# Designing a minibinder for Cmr5

The target is Cmr5, a CRISPR type III-B/RAMP module-associated protein from Chloroflexota.

Target sequence: MKTIEQELAKQVYDRVETFAEAHPVKDCPERKKYGGLAHKLPILVRTAGLAEALAFAQSRKKDEHRDKMLDDLAQALGKTDRNALADASRRAGLQEYVRLTRRTMLALKWFKRFAQSVLEVEATDEGDERGGS

Starting binder sequence: DEVLSDEEIDERIERRIRQLAREHGVDYNRLVEAMNEHPAFRAQLMREAAEFGEMTADQLQRFLDEMAELVRQLLEFLRNDPDFDEDDLRARPQ

A model of the two together, with the target as the first chain:
């Protein structure tokens, strides 16, 4: 029997693994951008709320690999892309917003774990323009 | 420590909000509208929801307790606003 968590873990794993195959060099900037956001976004949701965290993540300097992580998150949650997820977060009624926030955090738990285990990006690795590489 | 389904969580949240509406003497649908329309309340509630992701029964109870306190604060805030119309919290005629 599959729980919602087990289904999300599969959805997230498949997407992270696909990204890893497309960017096979460990320590590459692409993995650090993707994995860095996977580590940071749960913190942003907890401190600012879902809608604000998504808006902030999209308002930074455009980066296709961070955008890919947001699109992968959205698709794991059943949304077309990162804009659809952000729109849903702004428009959801109370119970749907609670559910969407919880499911987003659950998916982000798996993104963070697979960023460490599949992409080998740690929480202390800086994937932004200030990171040393 | 069994993780609850989304359906169980949604049912418990709705039940608690209905109970809070009765306790505070307000209409359920109006309370939900007020909760949705107040940005600070939404942000605070979402930060509480983000603490859990998955929820056991104990974690859901903690969330519901925090939600109840936020509802109390929301209603106190609304009722202390000199422009607030108490009819906004009452059921519409059938």
């Amino acid at each position: 029997m599959k729980t919602i968590e087990q289904e999300l873990a599969k959805q997230v794993y498949d997407r992270v693994e696909t990204f890893a195959e497309a960017h096979p060099v460990k320590d590459c900037p692409e993995r650090k951008k993707y994995g860095g956001l996977a580590h940071k976004l749960p913190i942003l949701v907890r401190t600012a709320g879902l809608a604000e965290a998504l808006a902030f993540a999209q308002s930074r300097k455009k980066d296709e690999h961070r955008d890919k992580m947001l699109d992968d998150l959205a698709q794991a949650l059943g949304k077309t892309d990162r804009n659809a997820l952000a729109d849903a977060s702004r428009r959801a009624g109370l119970q749907e917003y609670v559910r969407l926030t919880r499911r987003t955090m659950l998916a982000l738990k798996w993104f963070k774990r697979f960023a460490q285990s599949v992409l080998e990006v740690e929480a202390t690795d800086e994937g932004d323009e200030r990171g040393g590489s | 420590d069994e993780v609850l389904s989304d359906e169980e969580i949604d049912e418990r949240i709705e039940r608690r909000i209905r109970q809070l509406a009765r306790e505070h003497g307000v209409d359920y649908n109006r309370l939900v509208e007020a909760m949705n329309e107040h940005p600070a309340f939404r942000a605070q509630l979402m930060r509480e929801a983000a603490e859990f992701g998955e929820m056991t029964a104990d974690q859901l109870q903690r969330f519901l307790d925090e939600m109840a306190e936020l509802v109390r604060q929301l209603l106190e805030f609304l009722r202390n606003d000199p422009d607030f119309d108490e009819d906004d919290l009452r059921a519409r005629p059938q």

Every structure and binding effect described here is a computational prediction, not an experimental measurement.

## The helices facing the target's L94 and V98

The first variant combines N36->V and M46->W. The binder's N36 touches the target's L94 and hydrogen-bonds to its backbone, while M46 rests against the target's Y97, V98 and T101. Were the binder to take on both edits, the predicted result would be a loss of binding. No reliable bound structure emerges. Valine cannot make asparagine's side-chain hydrogen bond and tryptophan may be too bulky, so either could be responsible.

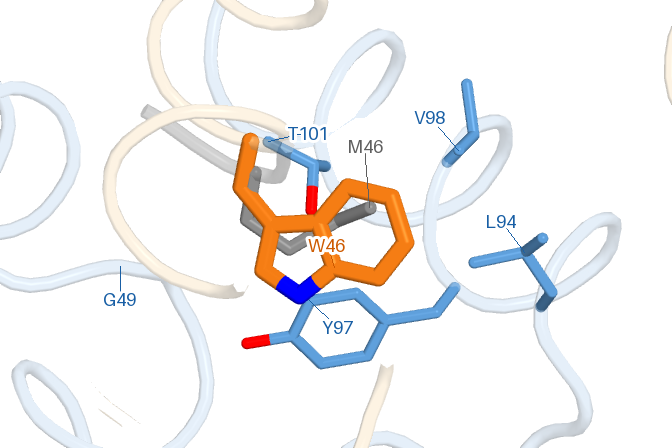
M46->W near the target's L94, Y97, V98 and T101, with the old side chain in gray, the new one in orange and target residues in blue. In every panel, a dashed line is a polar contact in that particular model; some don't hold up in repeat predictions, and the text doesn't count them.

Next come D6->G and I13->F in the binder's first helix. D6 lies against the target's R99 and forms salt bridges with R102 and R103, while I13 grazes Q95 and V98. The pair appears detrimental to predicted binding, and the binder's placement becomes uncertain. Glycine gives up the negative charge and tends to loosen helices, though the larger phenylalanine could also contribute.

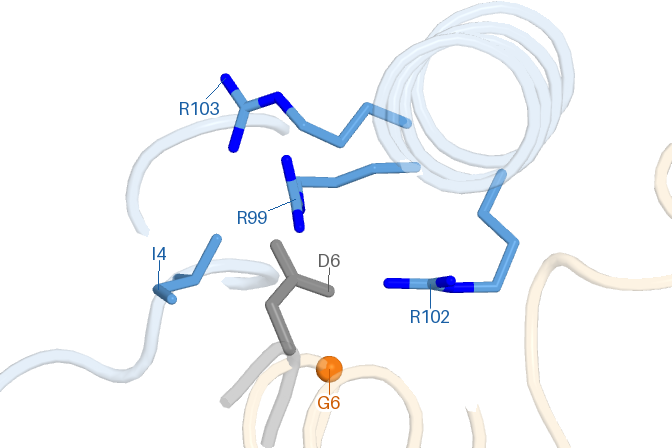
D6->G beside the target's R99, R102 and R103.

L45->R replaces a binder leucine nestled against the target's L94 and V98. In the prediction, this variant seems to bind less strongly than the parent sequence. There is no dependable complex to inspect, but a charged side chain is probably a poor partner for these two hydrophobic residues.

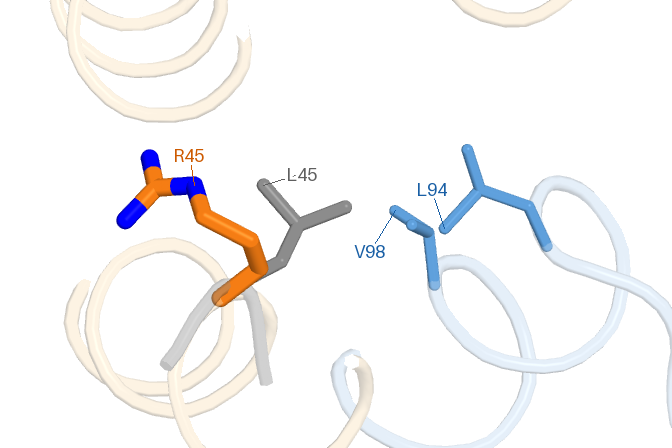
L45->R with the target's L94 and V98.

## Around the edges of the interface

A50->K and E54->N arrive together. The binder's A50 touches the target's V45, R46 and M105, and E54 touches L106 and the similarly charged E5. Introducing both leaves the computed affinity about unchanged, and neither is kept. K50 finds no lasting partner, and N54 only brushes the target's L106. Relief from charge repulsion may offset the lost packing.

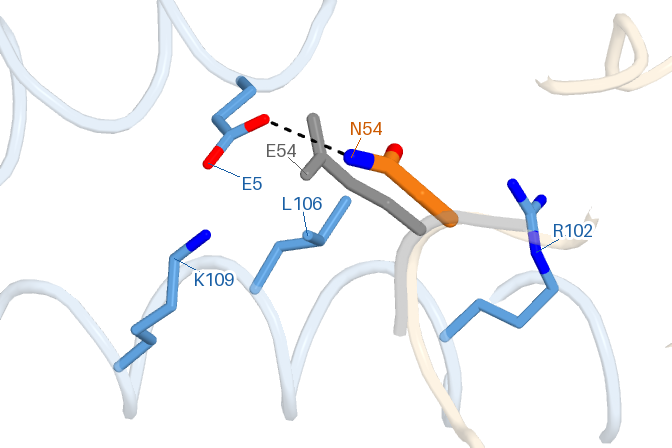
E54->N among the target's E5, R102, L106 and K109.

The next variant carries E14->H and Y28->R. The binder's E14 only skims the target's Q95, and Y28 has no stable contact with the target. With these edits, the expected result would be weaker binding. The complex cannot be modelled with confidence, and the sparse original contacts do not explain why.

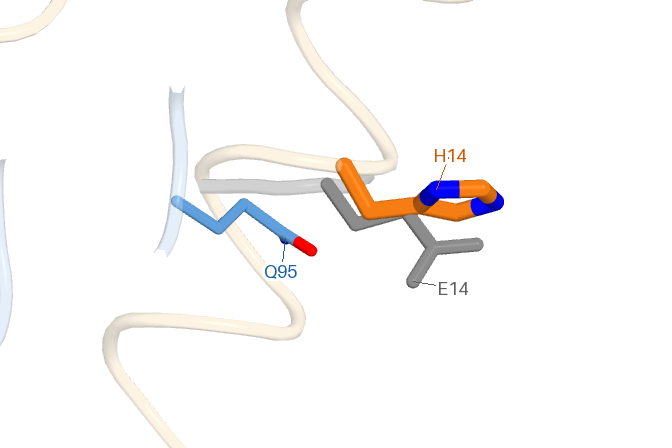
E14->H near the target's Q95.

I17->V and A43->S also alter peripheral binder residues: I17 lightly touches the target's L94, and A43 has no consistent partner. Together they appear highly beneficial to predicted binding, and this variant becomes the parent sequence.

V17 still grazes the target's L94, while S43 comes just within reach of A48, G49 and E52. Elsewhere, the binder's I13 settles against the target's L94 and V98, and M35 gains a backbone hydrogen bond to Y97. The binder may be seating itself better overall, but neither edit can be credited alone.

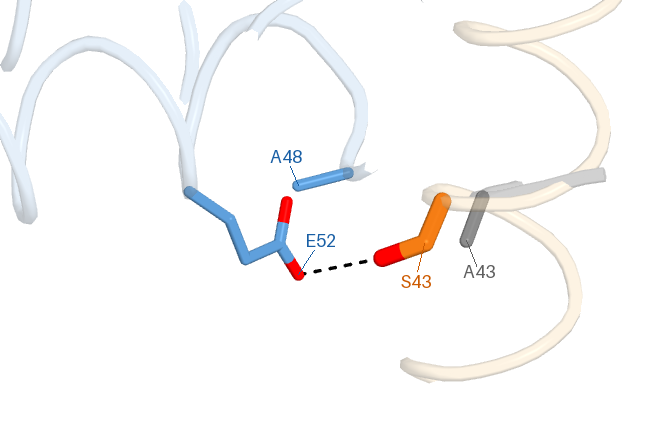
A43->S beside the target's A48 and E52.

## The target's R102 and its neighbors

G53->P changes a binder loop residue whose backbone hydrogen-bonds to the target's R102. It seems that this variant binds more strongly than the parent sequence in the prediction, and it is carried forward.

P53 keeps the hydrogen bond and adds packing against the target's M105 and L106, although the binder's N36 loses its packing against L94. Proline's ring probably helps by supplying nonpolar surface that glycine lacks, and it may also stiffen the loop.

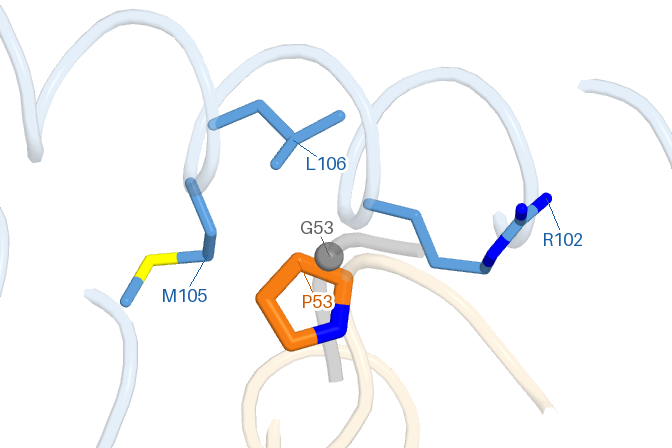
G53->P with the target's R102, M105 and L106.

D6->Y and I9->F put aromatic rings on the binder's first helix. D6 now forms salt bridges with the target's R99, R102 and R103, and I9 just reaches R102. Introducing the pair sharply decreases the predicted affinity, leaving no trustworthy bound structure. Losing the acid beside these arginines is a plausible cause, as is crowding by either ring.

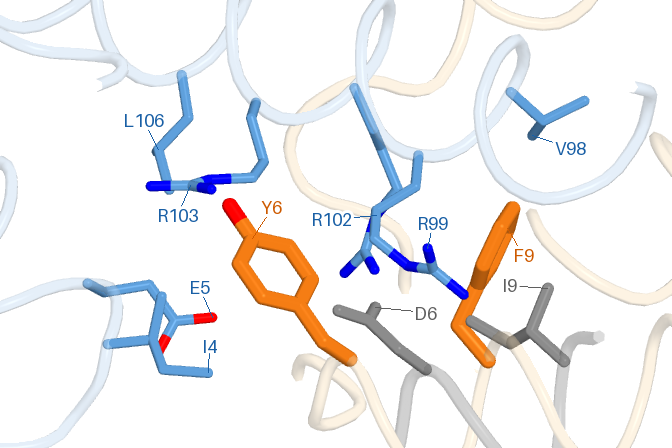
D6->Y and I9->F near the target's V98, R99, R102, R103 and L106.

## The pocket beside the target's Y97

M46->R is paired with F52->I. In the current parent sequence, the binder's M46 reaches among the target's G49, L50, A51, S89 and Y97, while F52 brushes R102. Were the binder to adopt both, the predicted result would be a large loss of binding. Its position on the target becomes unclear. A long, charged arginine may not fit this pocket, though the loop edit could share the blame.

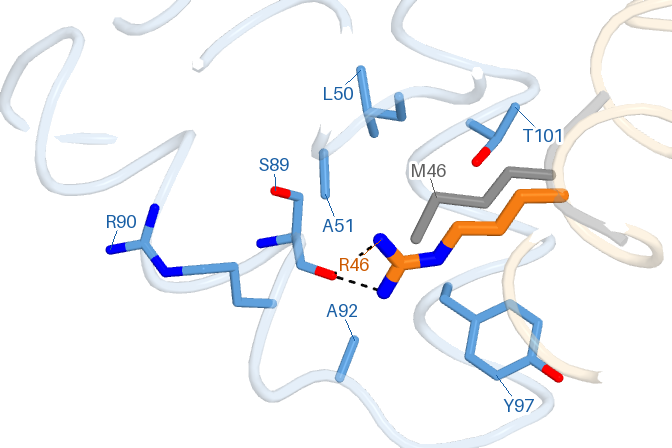
M46->R among the target's L50, A51, S89, Y97 and T101.

M46->S changes the same binder methionine, lodged between the target's G49, L50, A51, S89 and Y97, this time on its own. The edit appears strongly beneficial to computed binding and joins the parent sequence.

S46 still touches the target's G49 and Y97, and now hydrogen-bonds to T101 and the backbone of L50. The binder's S43 gains a hydrogen bond to the backbone of the target's A48, and L45 packs against L94. Hydrogen bonds from the binder's D10, M35 and R42 to the target's Q95, Y97 and R90, respectively, are lost. A small hydroxyl side chain likely satisfies the pocket's polar groups while letting the helix sit snugly.

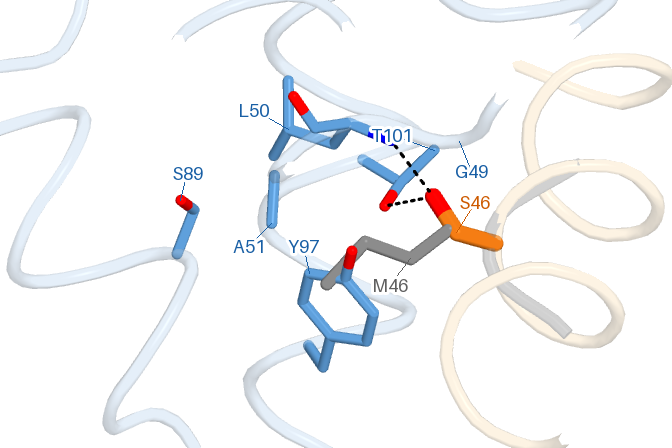
M46->S with the target's G49, L50, Y97 and T101.

The following variant has R42->V and S46->I. The binder's R42 lies against the target's Y97 and hydrogen-bonds to the backbone of S89 and A92, while S46 bonds to L50 and T101. This variant seems, by prediction, to bind far less strongly than the parent sequence.

V42 touches the target's L94 and I46 touches Y97 and V98, but the hydrogen bonds at both positions are gone. Contacts along the binder's first helix shift too. Hydrophobic contact seems a poor substitute for these polar links, although the two edits cannot be weighed separately.

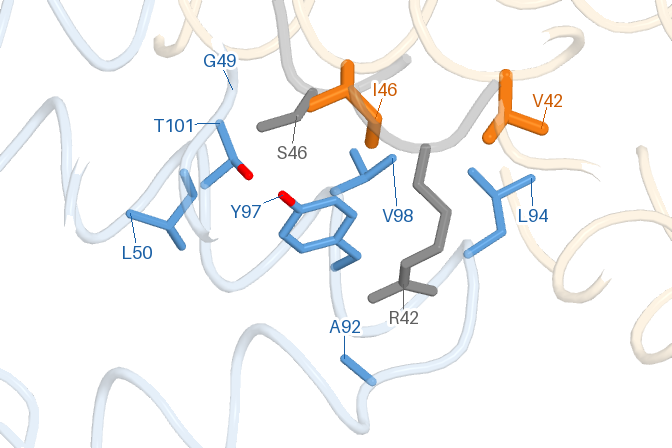
S46->I and R42->V near the target's L50, A92, L94, Y97, V98 and T101.

F41->Y and R42->Y place tyrosines side by side. The binder's F41 grazes the target's L94, and R42 again starts with its links to S89, A92 and Y97. Introducing the two greatly decreases the modelled affinity.

Y41 has no persistent contact, and Y42 leans on the target's Y97 without arginine's hydrogen bonds. The binder's N36 and L45 also lose their hold on the target's L94. Both the missing bonds and this wider disturbance probably matter.

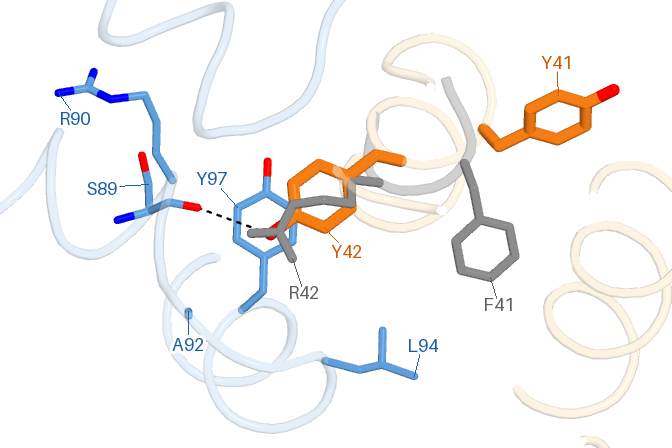
R42->Y and F41->Y near the target's S89, A92, L94 and Y97.

## Opposite the target's Q95 and R99

D10->S removes a binder acid that touches the target's Q95 and forms a salt bridge with R99. With this edit, the expected result would be essentially no change in binding, and the parent sequence stays. S10 still touches Q95, and the binder's D6 picks up a salt bridge with R99, which may compensate.

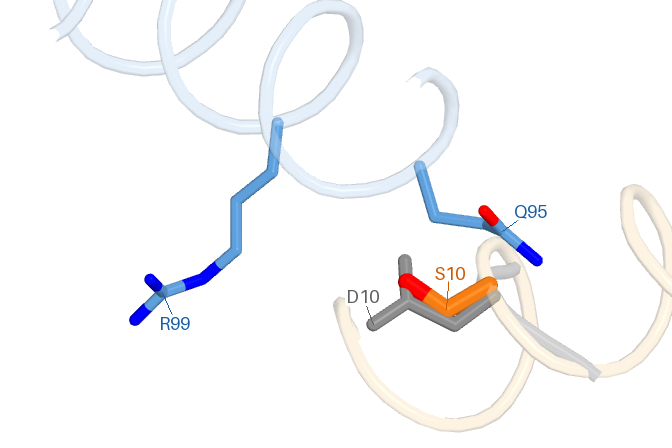
D10->S with the target's Q95 and R99.

D10->H swaps the same aspartate, with its contacts to the target's Q95 and R99, for a ring. The edit appears inconsequential for predicted binding and is not kept. H10 lies against both residues and hydrogen-bonds to the backbone of Q95. With serine and histidine both tolerated, a salt bridge from this position seems dispensable.

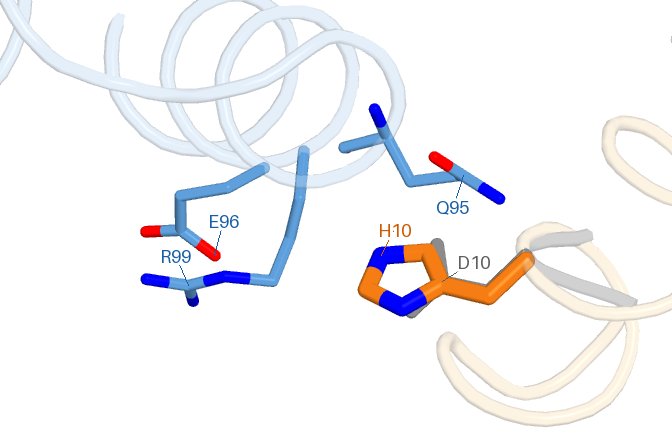
D10->H beside the target's Q95, E96 and R99.

## Along the binder's third helix

R42->D comes with A50->N. The binder's R42 bonds to the backbone of the target's S89 and A92, and A50 sits against V45, R46 and M105. The prediction suggests that this variant binds much less strongly than the parent sequence, with no convincing bound arrangement. Aspartate is short and cannot donate hydrogen bonds as arginine does. That fits the other replacements of R42, but asparagine at position 50 may also cost something.

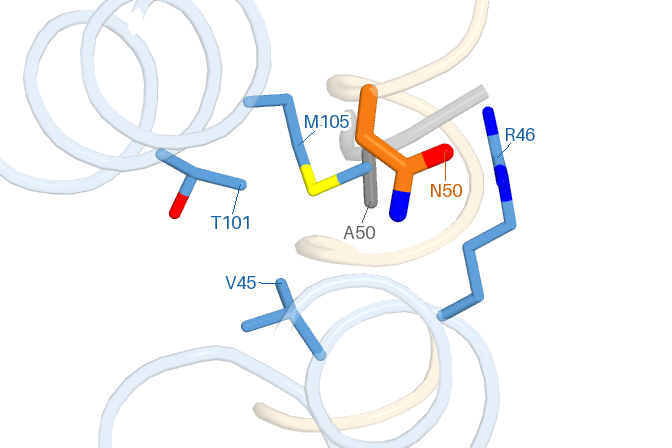
A50->N among the target's V45, R46, T101 and M105.

E51->D shortens a binder acid that only just meets the target's R46. Introducing it leaves the predicted affinity about the same, and the parent sequence is retained. D51 makes the same glancing contact with the same charge, so the extra length probably matters little.

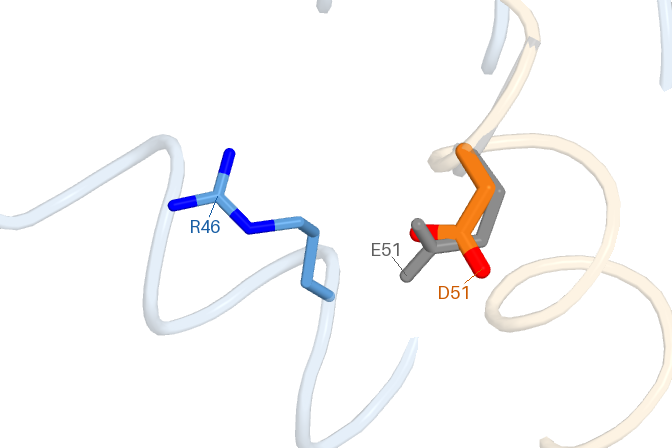
E51->D near the target's R46.

D6->V is combined with A49->L. The binder's D6 touches the target's R99 and pairs with R102 and R103, while A49 fits against V98 and T101. Were the binder to take on these edits, the computed result would be a large drop in binding.

V6 loses the salt bridges and merely skims the target's R102. L49 keeps alanine's contacts and reaches R102, but the binder's I13 comes away from the target's L94 and Q95. The lost charge, a leucine wedging the surfaces apart, or both could be responsible.

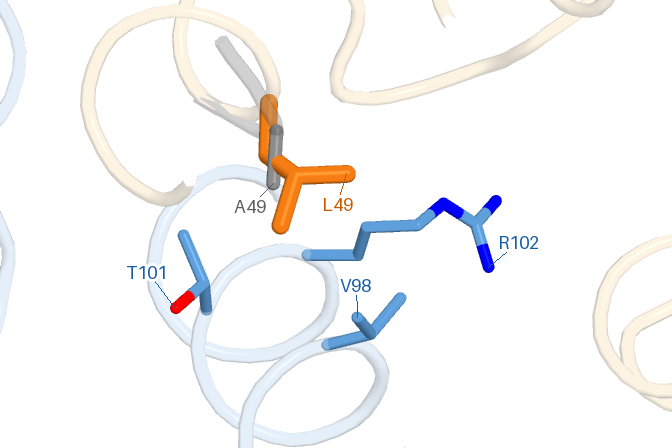
A49->L with the target's V98, T101 and R102.

## What Cmr5 wants from a binder

The best design carries I17->V, A43->S, M46->S and G53->P. It is predicted to bind far better than the starting binder, with a confidently modelled interface.

Final binder sequence: DEVLSDEEIDERIERRVRQLAREHGVDYNRLVEAMNEHPAFRSQLSREAAEFPEMTADQLQRFLDEMAELVRQLLEFLRNDPDFDEDDLRARPQ

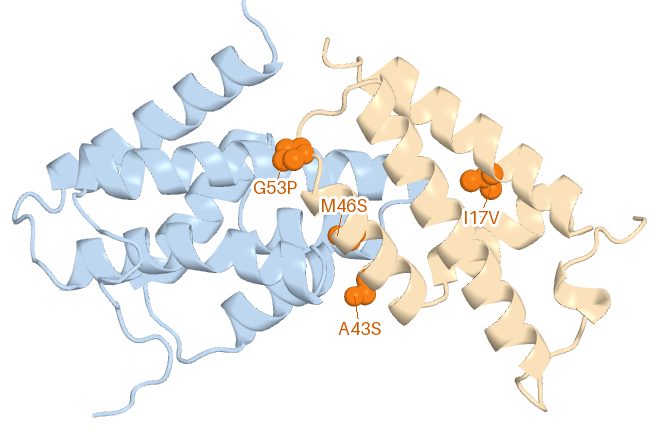
The final complex, with the target in pale blue, the binder in pale orange and the side chains that differ from the start as orange spheres.

The predictions favor hydrophobic side chains over the target's L94 and V98, supplied here by the binder's I13, M35, L45 and F63. Beside that patch, they favor polar groups that reach the target's backbone: the binder's N36 to L94, R42 to S89 and A92, S43 to A48, and S46 to L50. The clearest single-edit gains are a small serine at binder position 46, which also bonds to the target's T101, and a proline at 53 against M105 and L106.

An acid at binder position 6, facing the target's arginine cluster, looks worth keeping, as do R42 and the small A49, though each was only ever changed alongside another residue. Positions 10 and 51 tolerate the polar replacements tried. The predictions argue against a positive charge at 45 and, less directly, against bulky side chains at 46 or giving up the hydrogen bonds at 42 and 46 for hydrophobic contact.